Side-chain substitutions in a minibinder against the sulfite reductase flavoprotein

Target, the sulfite reductase [NADPH] flavoprotein alpha-component from Alphaproteobacteria (possibly a single domain): MNIAILFGTETGNAEMLAEDISSALEDEHQTRFANLQDTGPSELRDAELNIIVCSSYGDGELPASAKPFADRLREEQTDLDGVRFAMFGLGDGEYATTFGHGSMKLAEMLIGRGAEIVGERLVHDASGDDLPEDIAIPWAEAILASGNAAAASTAE

Starting binder, 94 residues: NNSGISPYIEQFREFIEIQKKEVEERSDVPEDKKELIKEILDEAKNPKEVKELLKERGFDLDKLPPPAEGKGSYEYIGQSIKNILMSLLDYLAN

Predicted structure:
């Protein structure tokens, strides 16, 4: 499968996680790895699945490297019909009211442009006891193993 | 990768050493409290355990001000734990 692994980061942890996901999948899939700030919205059509790793910043805002992508999506009004994506967030559960809101907002923007979310959006908690790769890699593999799970279905 | 040497484990270990140094530098906090906190920091294996061990050893985290929404990156391991520790040290200081 042709898979884009895309990340939005403030301090580099989302980039490290996206790289771990890409490395875990590259033996069985054609993967590419890119920063959202270097990704045009129409490039999401180039992959069969886009796996997006997006953190939260401030009061639940998009991280710095995701903002150029979001701005272009809004300005260009890109039609994402037929685009499929999976979303993984990074957040901190001590800030409960905004936990995972960066990835949530990005997912809503993509869906609002016609993209289909595949699988459940998960969020790693920086104040928790799990390593991000121990959650994200099995999640990505489960999405790919199901092959035809719809974002709105009871896939989880 | 599940090799057991995660960069997030290394990030947590570095965070712990920074916090221990900051605790040691608080001359306005009783020495017995600082030693206990440093022992907890050495024992904790992840950010959740820092909070759990503090509570188990008798520190009442519920008396601290609620965490403020901040400008920090929420992807950085330990940001909220650092804020909790700083608030705790301020509470324990005269």
């Amino acid at each position: 499968m042709n898979i884009a692994i895309l990340f939005g980061t403030e301090t580099g942890n989302a980039e490290m996680l996206a790289e771990d996901i890409s490395s875990a999948l590259e033996d069985e899939h054609q993967t590419r790895f890119a920063n959202l700030q270097d990704t045009g919205p129409s490039e999401l059509r180039d992959a069969e699945l886009n796996i997006i790793v997006c953190s939260s910043y401030g009061d639940g805002e998009l991280p710095a490297s995701a903002k150029p992508f979001a701005d272009r999506l809004r300005e260009e009004q890109t039609d994402l019909d037929g685009v499929r994506f999976a979303m993984f967030g990074l957040g901190d559960g001590e800030y409960a009211t905004t936990f995972g809101h960066g990835s949530m907002k990005l997912a809503e923007m993509l869906i609002g442009r016609g993209a289909e979310i595949v699988g459940e959006r998960l969020v790693h908690d920086a104040s928790g006891d799990d390593l991000p790769e121990d959650i994200a890699i099995p999640w990505a593999e489960a999405i790919l193993a199901s092959g035809n799970a719809a974002a709105a279905s009871t896939a989880e | 990768n599940n090799s057991g040497i995660s960069p997030y484990i290394e990030q947590f270990r570095e965070f712990i050493e920074i916090q221990k140094k900051e605790v040691e530098e608080r001359s306005d906090v009783p020495e017995d409290k600082k030693e206990l906190i440093k022992e907890i920091l050495d024992e904790a294996k992840n950010p959740k355990e820092v909070k759990e061990l503090l509570k188990e050893r008798g520190f009442d985290l519920d008396k601290l001000p609620p965490p403020a929404e901040g400008k920090g990156s929420y992807e950085y391991i330990g940001q909220s734990i650092k804020n909790i520790l700083m608030s705790l040290l301020d509470y324990l200081a005269n």

The site consisted mostly of target loops: Thr9 to Gly12, leading into a helix at Asn13; Ser56 to Gly60; Asp92 to Phe99; and Ala126 to Leu131. It offered acidic side chains, hydroxyls and exposed backbone. All structures and binding outcomes here were computed predictions, and none was measured experimentally.

The first design put serine in place of Asn46, alanine in place of Tyr74 and aspartate in place of Glu75. Asn46 had touched target Asp129, Tyr74 had lain against target Ser56, Gly91 and Tyr95, and Glu75 had hydrogen-bonded into the target's Thr9 loop. Predicted affinity fell sharply, and the starting binder remained the current lead. No reliable complex emerged. Shortening two neighbouring loop side chains may have loosened the fit, but no substitution was isolated.

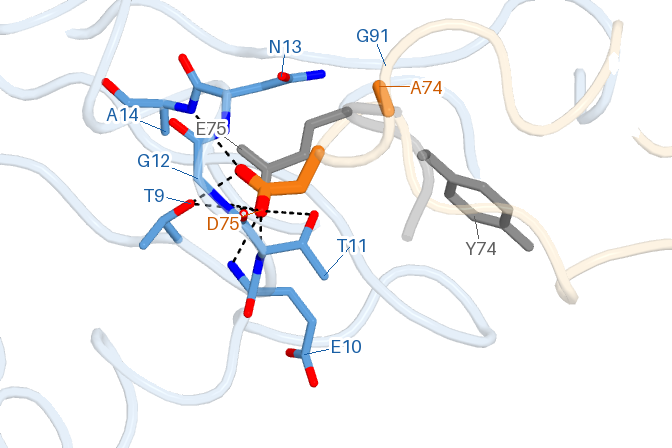
Aspartate in place of Glu75 and alanine in place of Tyr74 near target Thr9 to Ala14 and Gly91, with old side chains gray, new ones orange and target residues blue. Each close-up shows one of several predicted models, with close polar atoms joined by dashes; the text counts only contacts that most of the models share.

Next came isoleucine in place of Tyr8, serine in place of Glu69 and histidine in place of Ser73. Tyr8, on the first helix, had contacted target Asn13, Met16 and Pro132; Glu69 had hydrogen-bonded to target Thr97 and Thr98; Ser73 had touched target Glu10. This scored far below the lead. The binder could not be placed with confidence, leaving the cause unresolved.

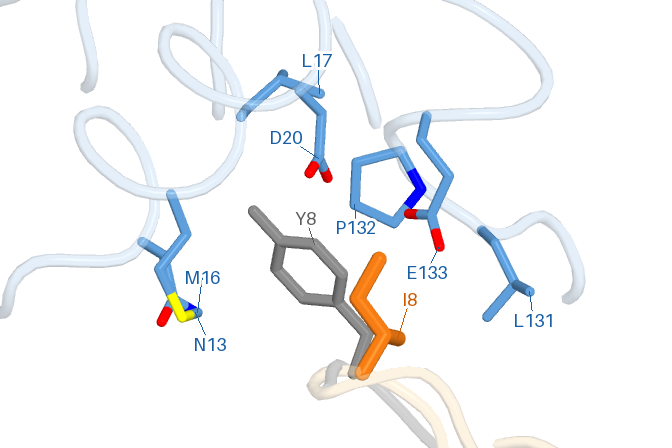
Isoleucine in place of Tyr8, overlaid on the earlier pose, near target Asn13, Met16 and Pro132.

Another design had leucine in place of Glu75, methionine in place of Asn83 and valine in place of Ile84. The old residues had engaged the target's Thr9 loop, Tyr95 and Glu94, respectively. Predicted affinity was essentially unchanged, and the lead stayed. Leu75 made backbone hydrogen bonds to target Thr11 and Asn13, while the other two made no lasting contact. Apparently the carboxylate was dispensable in this combination.

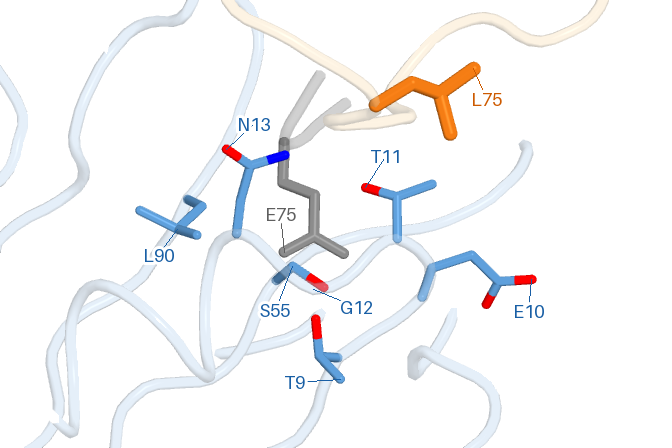
Leucine in place of Glu75 among target Thr9, Thr11, Asn13 and Leu90.

Glutamate in place of Tyr8 was combined with phenylalanine in place of Lys71 and leucine in place of Tyr74. Lys71 had no steady partner, while the tyrosines had rested against target Met16 and Tyr95, respectively. The predicted loss was large. No dependable pose was found, so blaming the two missing tyrosine rings is only an inference.

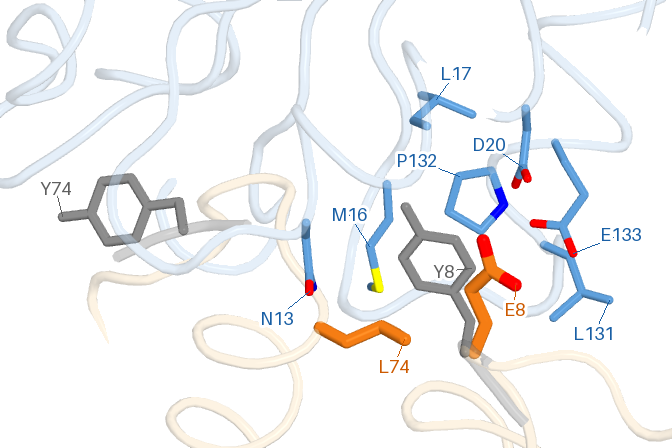
Leucine in place of Tyr74 and glutamate in place of Tyr8, overlaid on the earlier pose, with target Met16, Asp20 and Glu133.

Then came serine in place of Gln11, glutamate in place of Lys48 and lysine in place of Tyr74. Gln11 had hydrogen-bonded to target Asn13, Lys48 had formed a salt bridge with target Asp129, and Tyr74 had bonded to the backbone of target Gly58. The design scored far below the lead and had no trustworthy pose. Glutamate facing target Asp129 may have turned attraction into repulsion.

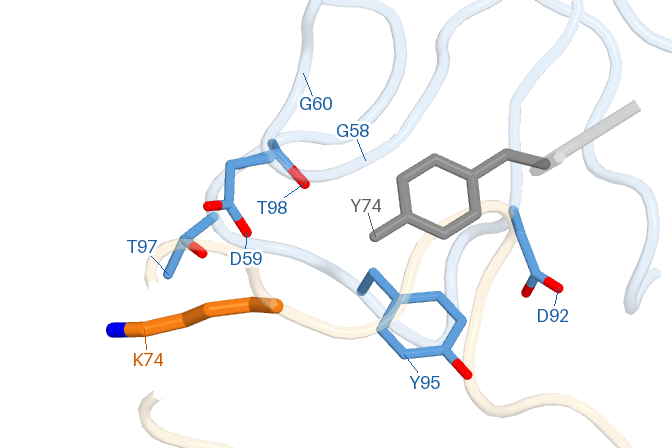
Lysine in place of Tyr74, overlaid on the earlier pose, near target Gly58, Asp92 and Tyr95.

The next design placed isoleucine in place of Gly72, arginine in place of Tyr74 and proline in place of Ile77, all in one loop. Gly72 had grazed target Tyr57 and Gly58, Tyr74 had sat between target Ser56 and Tyr95, and Ile77 had brushed target Asn13 and Ala126. Predicted affinity rose, and this became the current lead. Ile72 formed a backbone hydrogen bond with target Gly58. Arg74 retained most of tyrosine's contacts and added a hydrogen bond to target Thr98. Pro77 stayed peripheral, though adding proline and removing glycine may have stiffened the loop. The credit could not be divided.

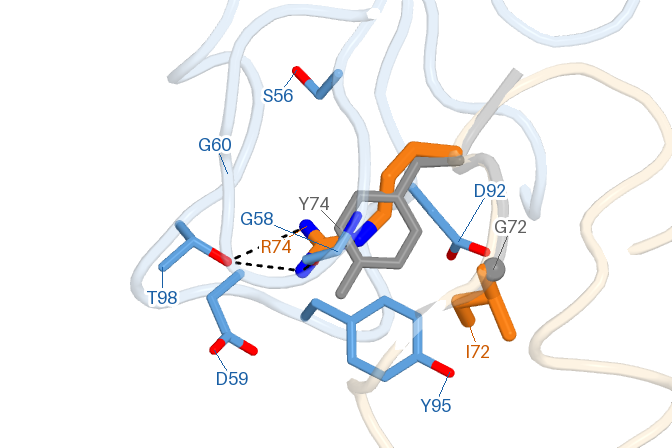
Arginine in place of Tyr74 and isoleucine in place of Gly72 near target Gly58, Tyr95 and Thr98.

Methionine in place of Gly78 altered a loop residue that had only skimmed target Asp92 and Ala126. The result was a predicted loss. Met78 found no steady partner, and binder Tyr76 lost its contacts with target Asn13, His124 and Ala126, suggesting that the loop needed glycine's small size or flexibility.

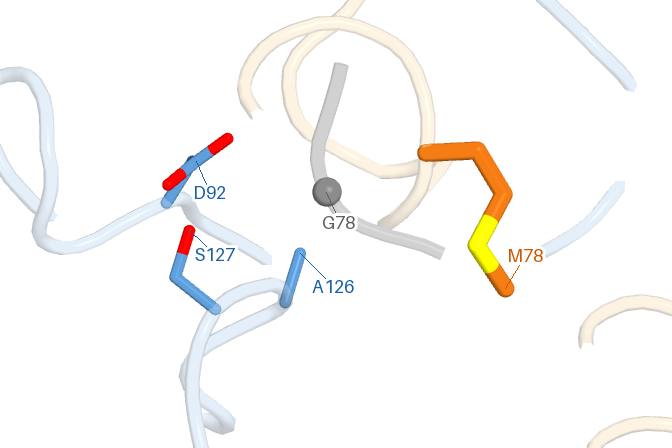
Methionine in place of Gly78 near target Asp92, Ala126 and Ser127.

Tyrosine in place of Lys48 came with arginine in place of Lys51 and histidine in place of Ser73. The lysines, on the third helix, had paired with target Asp129 and Glu94, and Ser73 had touched target Glu10. Predicted affinity fell steeply, with no reliable pose to inspect. Losing the Lys48 salt bridge or crowding position 73 could each have contributed.

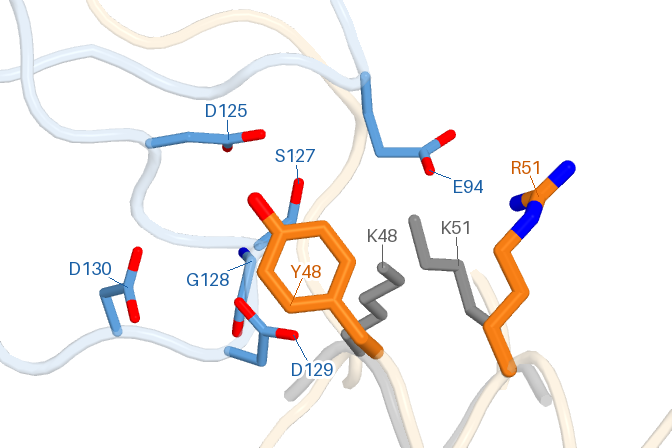
Tyrosine in place of Lys48 and arginine in place of Lys51, overlaid on the earlier pose, near target Glu94 and Asp129.

Valine in place of Tyr76 removed a loop ring that had leaned on target His124 and Ala126. It scored above the lead and was carried forward. Val76 touched target Thr11, while binder Tyr8 traded target Asn13 and Met16 for His124 and Leu131. The smaller residue probably let its surroundings settle differently.

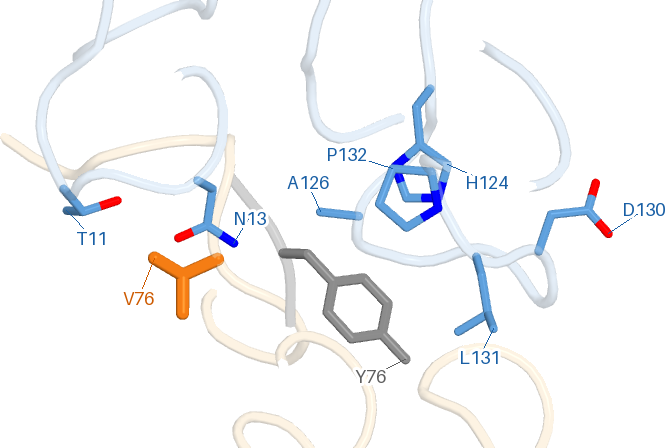
Valine in place of Tyr76 near target Thr11, His124 and Ala126.

Leucine in place of Ser6, methionine in place of Phe15 and arginine in place of Ile84 followed. Ser6 had hydrogen-bonded to target Glu133, Phe15 had no steady contact, and Ile84 had scarcely reached target Glu94. A predicted gain made this the current lead. Arg84, on the fourth helix, formed a salt bridge with target Glu94. Leu6 only brushed target Met16, but binder Ile5 now rested on target Gly12 and Met16. Either the charge pair or the repacking might explain the gain.

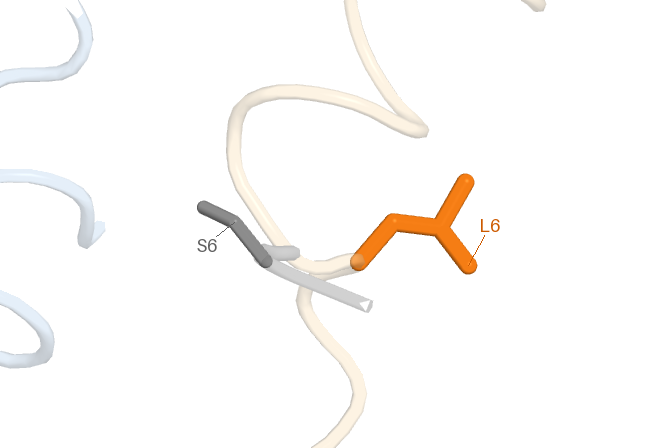
Leucine in place of Ser6, with the old binder overlaid on the new pose and no target residue near enough to draw.

Another design carried alanine in place of Pro67, glutamate in place of Arg74 and valine in place of Arg84. The old residues' partners had included target Tyr95, Thr98 and Glu94, respectively. It scored below the lead. Those contacts faded or vanished, although Glu74 kept the backbone bond to target Ser56. Removing two positive charges and adding a negative one probably suited this acidic surface poorly.

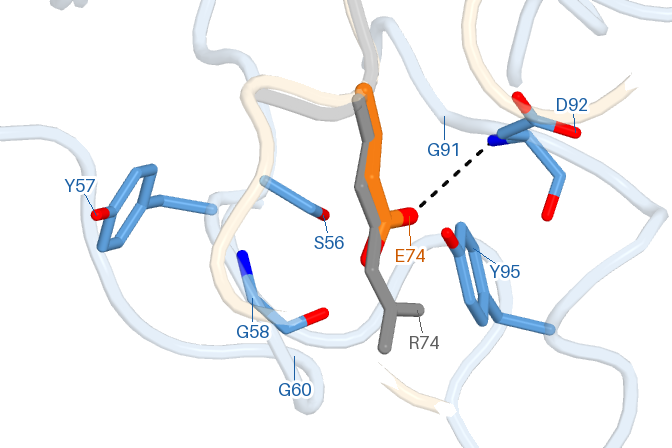
Glutamate in place of Arg74 near target Ser56, Asp92 and Tyr95.

Phenylalanine in place of Lys71 was then tried alone, where lysine had grazed target Tyr57. Predicted affinity held about level, and the lead was retained. The ring only skimmed target Tyr57 and Gly58, consistent with a peripheral position.

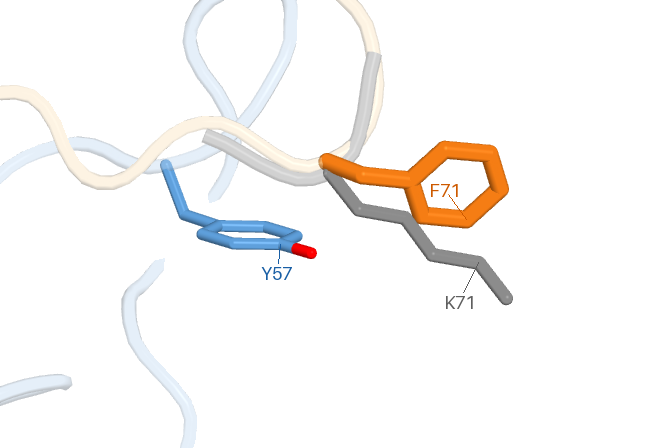
Phenylalanine in place of Lys71 beside target Tyr57.

Lysine in place of Tyr8 replaced a ring lying against target His124 and Pro132. A large predicted loss followed. Lys8 touched target Met16 and Pro132 but not His124. A flexible, charged chain was probably a poor substitute for the ring's broad packing surface.

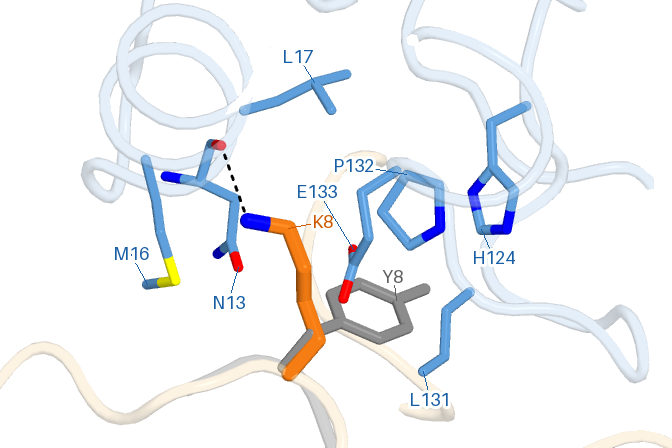
Lysine in place of Tyr8 near target Met16, His124 and Pro132.

Valine in place of Ile72 trimmed a residue whose backbone had bonded to target Gly58. The design scored about even with the lead and was not adopted. The bond survived, as expected for a main-chain interaction.

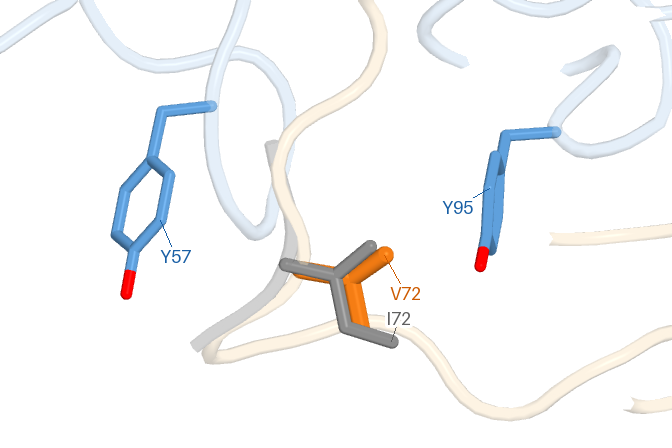
Valine in place of Ile72 near target Tyr57 and Tyr95.

Serine in place of Arg74 was combined with phenylalanine in place of Glu75 and alanine in place of Ile81. Arg74 had bonded to target Ser56, Gly58 and Thr98, Glu75 had bonded into the target's Thr9 loop, and Ile81 had touched target Glu94 and Ser127. Predicted affinity fell a long way. Ser74 bonded to target Asp92 instead, Phe75 packed without hydrogen bonds, and Ala81 lost contact. The combined loss of polar bonds and packing was a plausible cause.

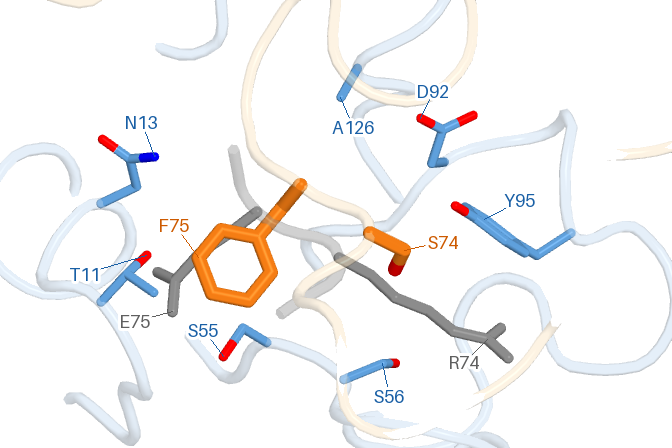
Phenylalanine in place of Glu75 and serine in place of Arg74 near target Thr11, Ser56, Asp92 and Tyr95.

The best design carried Leu6, Met15, Ile72, Arg74, Val76, Pro77 and Arg84. It scored far above the start, with a confidently predicted interface.

Its sequence: NNSGILPYIEQFREMIEIQKKEVEERSDVPEDKKELIKEILDEAKNPKEVKELLKERGFDLDKLPPPAEGKISREVPGQSIKNRLMSLLDYLAN

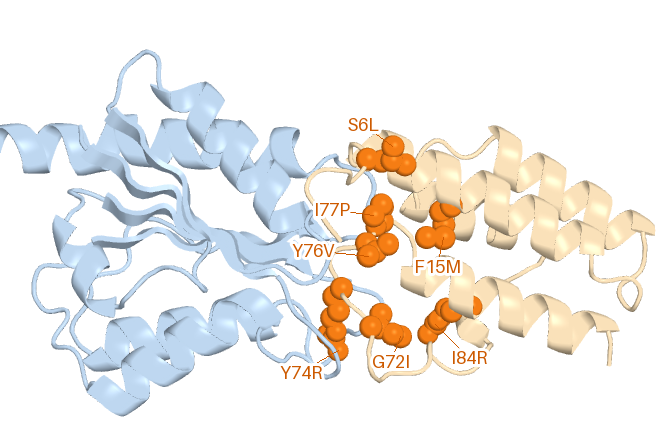
The final complex, with the target pale blue, the binder pale orange and side chains differing from the start as orange spheres.

Overall, the predictions favored a binder loop that hydrogen-bonded to target backbone through positions 72, 74 and 78. They favored isoleucine or valine at 72, arginine at 74 (never tested alone), valine over tyrosine at 76, and glycine over methionine at 78. Binder Glu75 supplied a polar network, although leucine was tolerated in one combination. Around that loop, they favored tyrosine at 8 and positive side chains at 48, 51 and 84, facing target Asp129 and Glu94. They argued against lysine at 8 and, less certainly because the substitutions came in groups, against small or acidic residues at 74, histidine at 73 and replacing Lys48.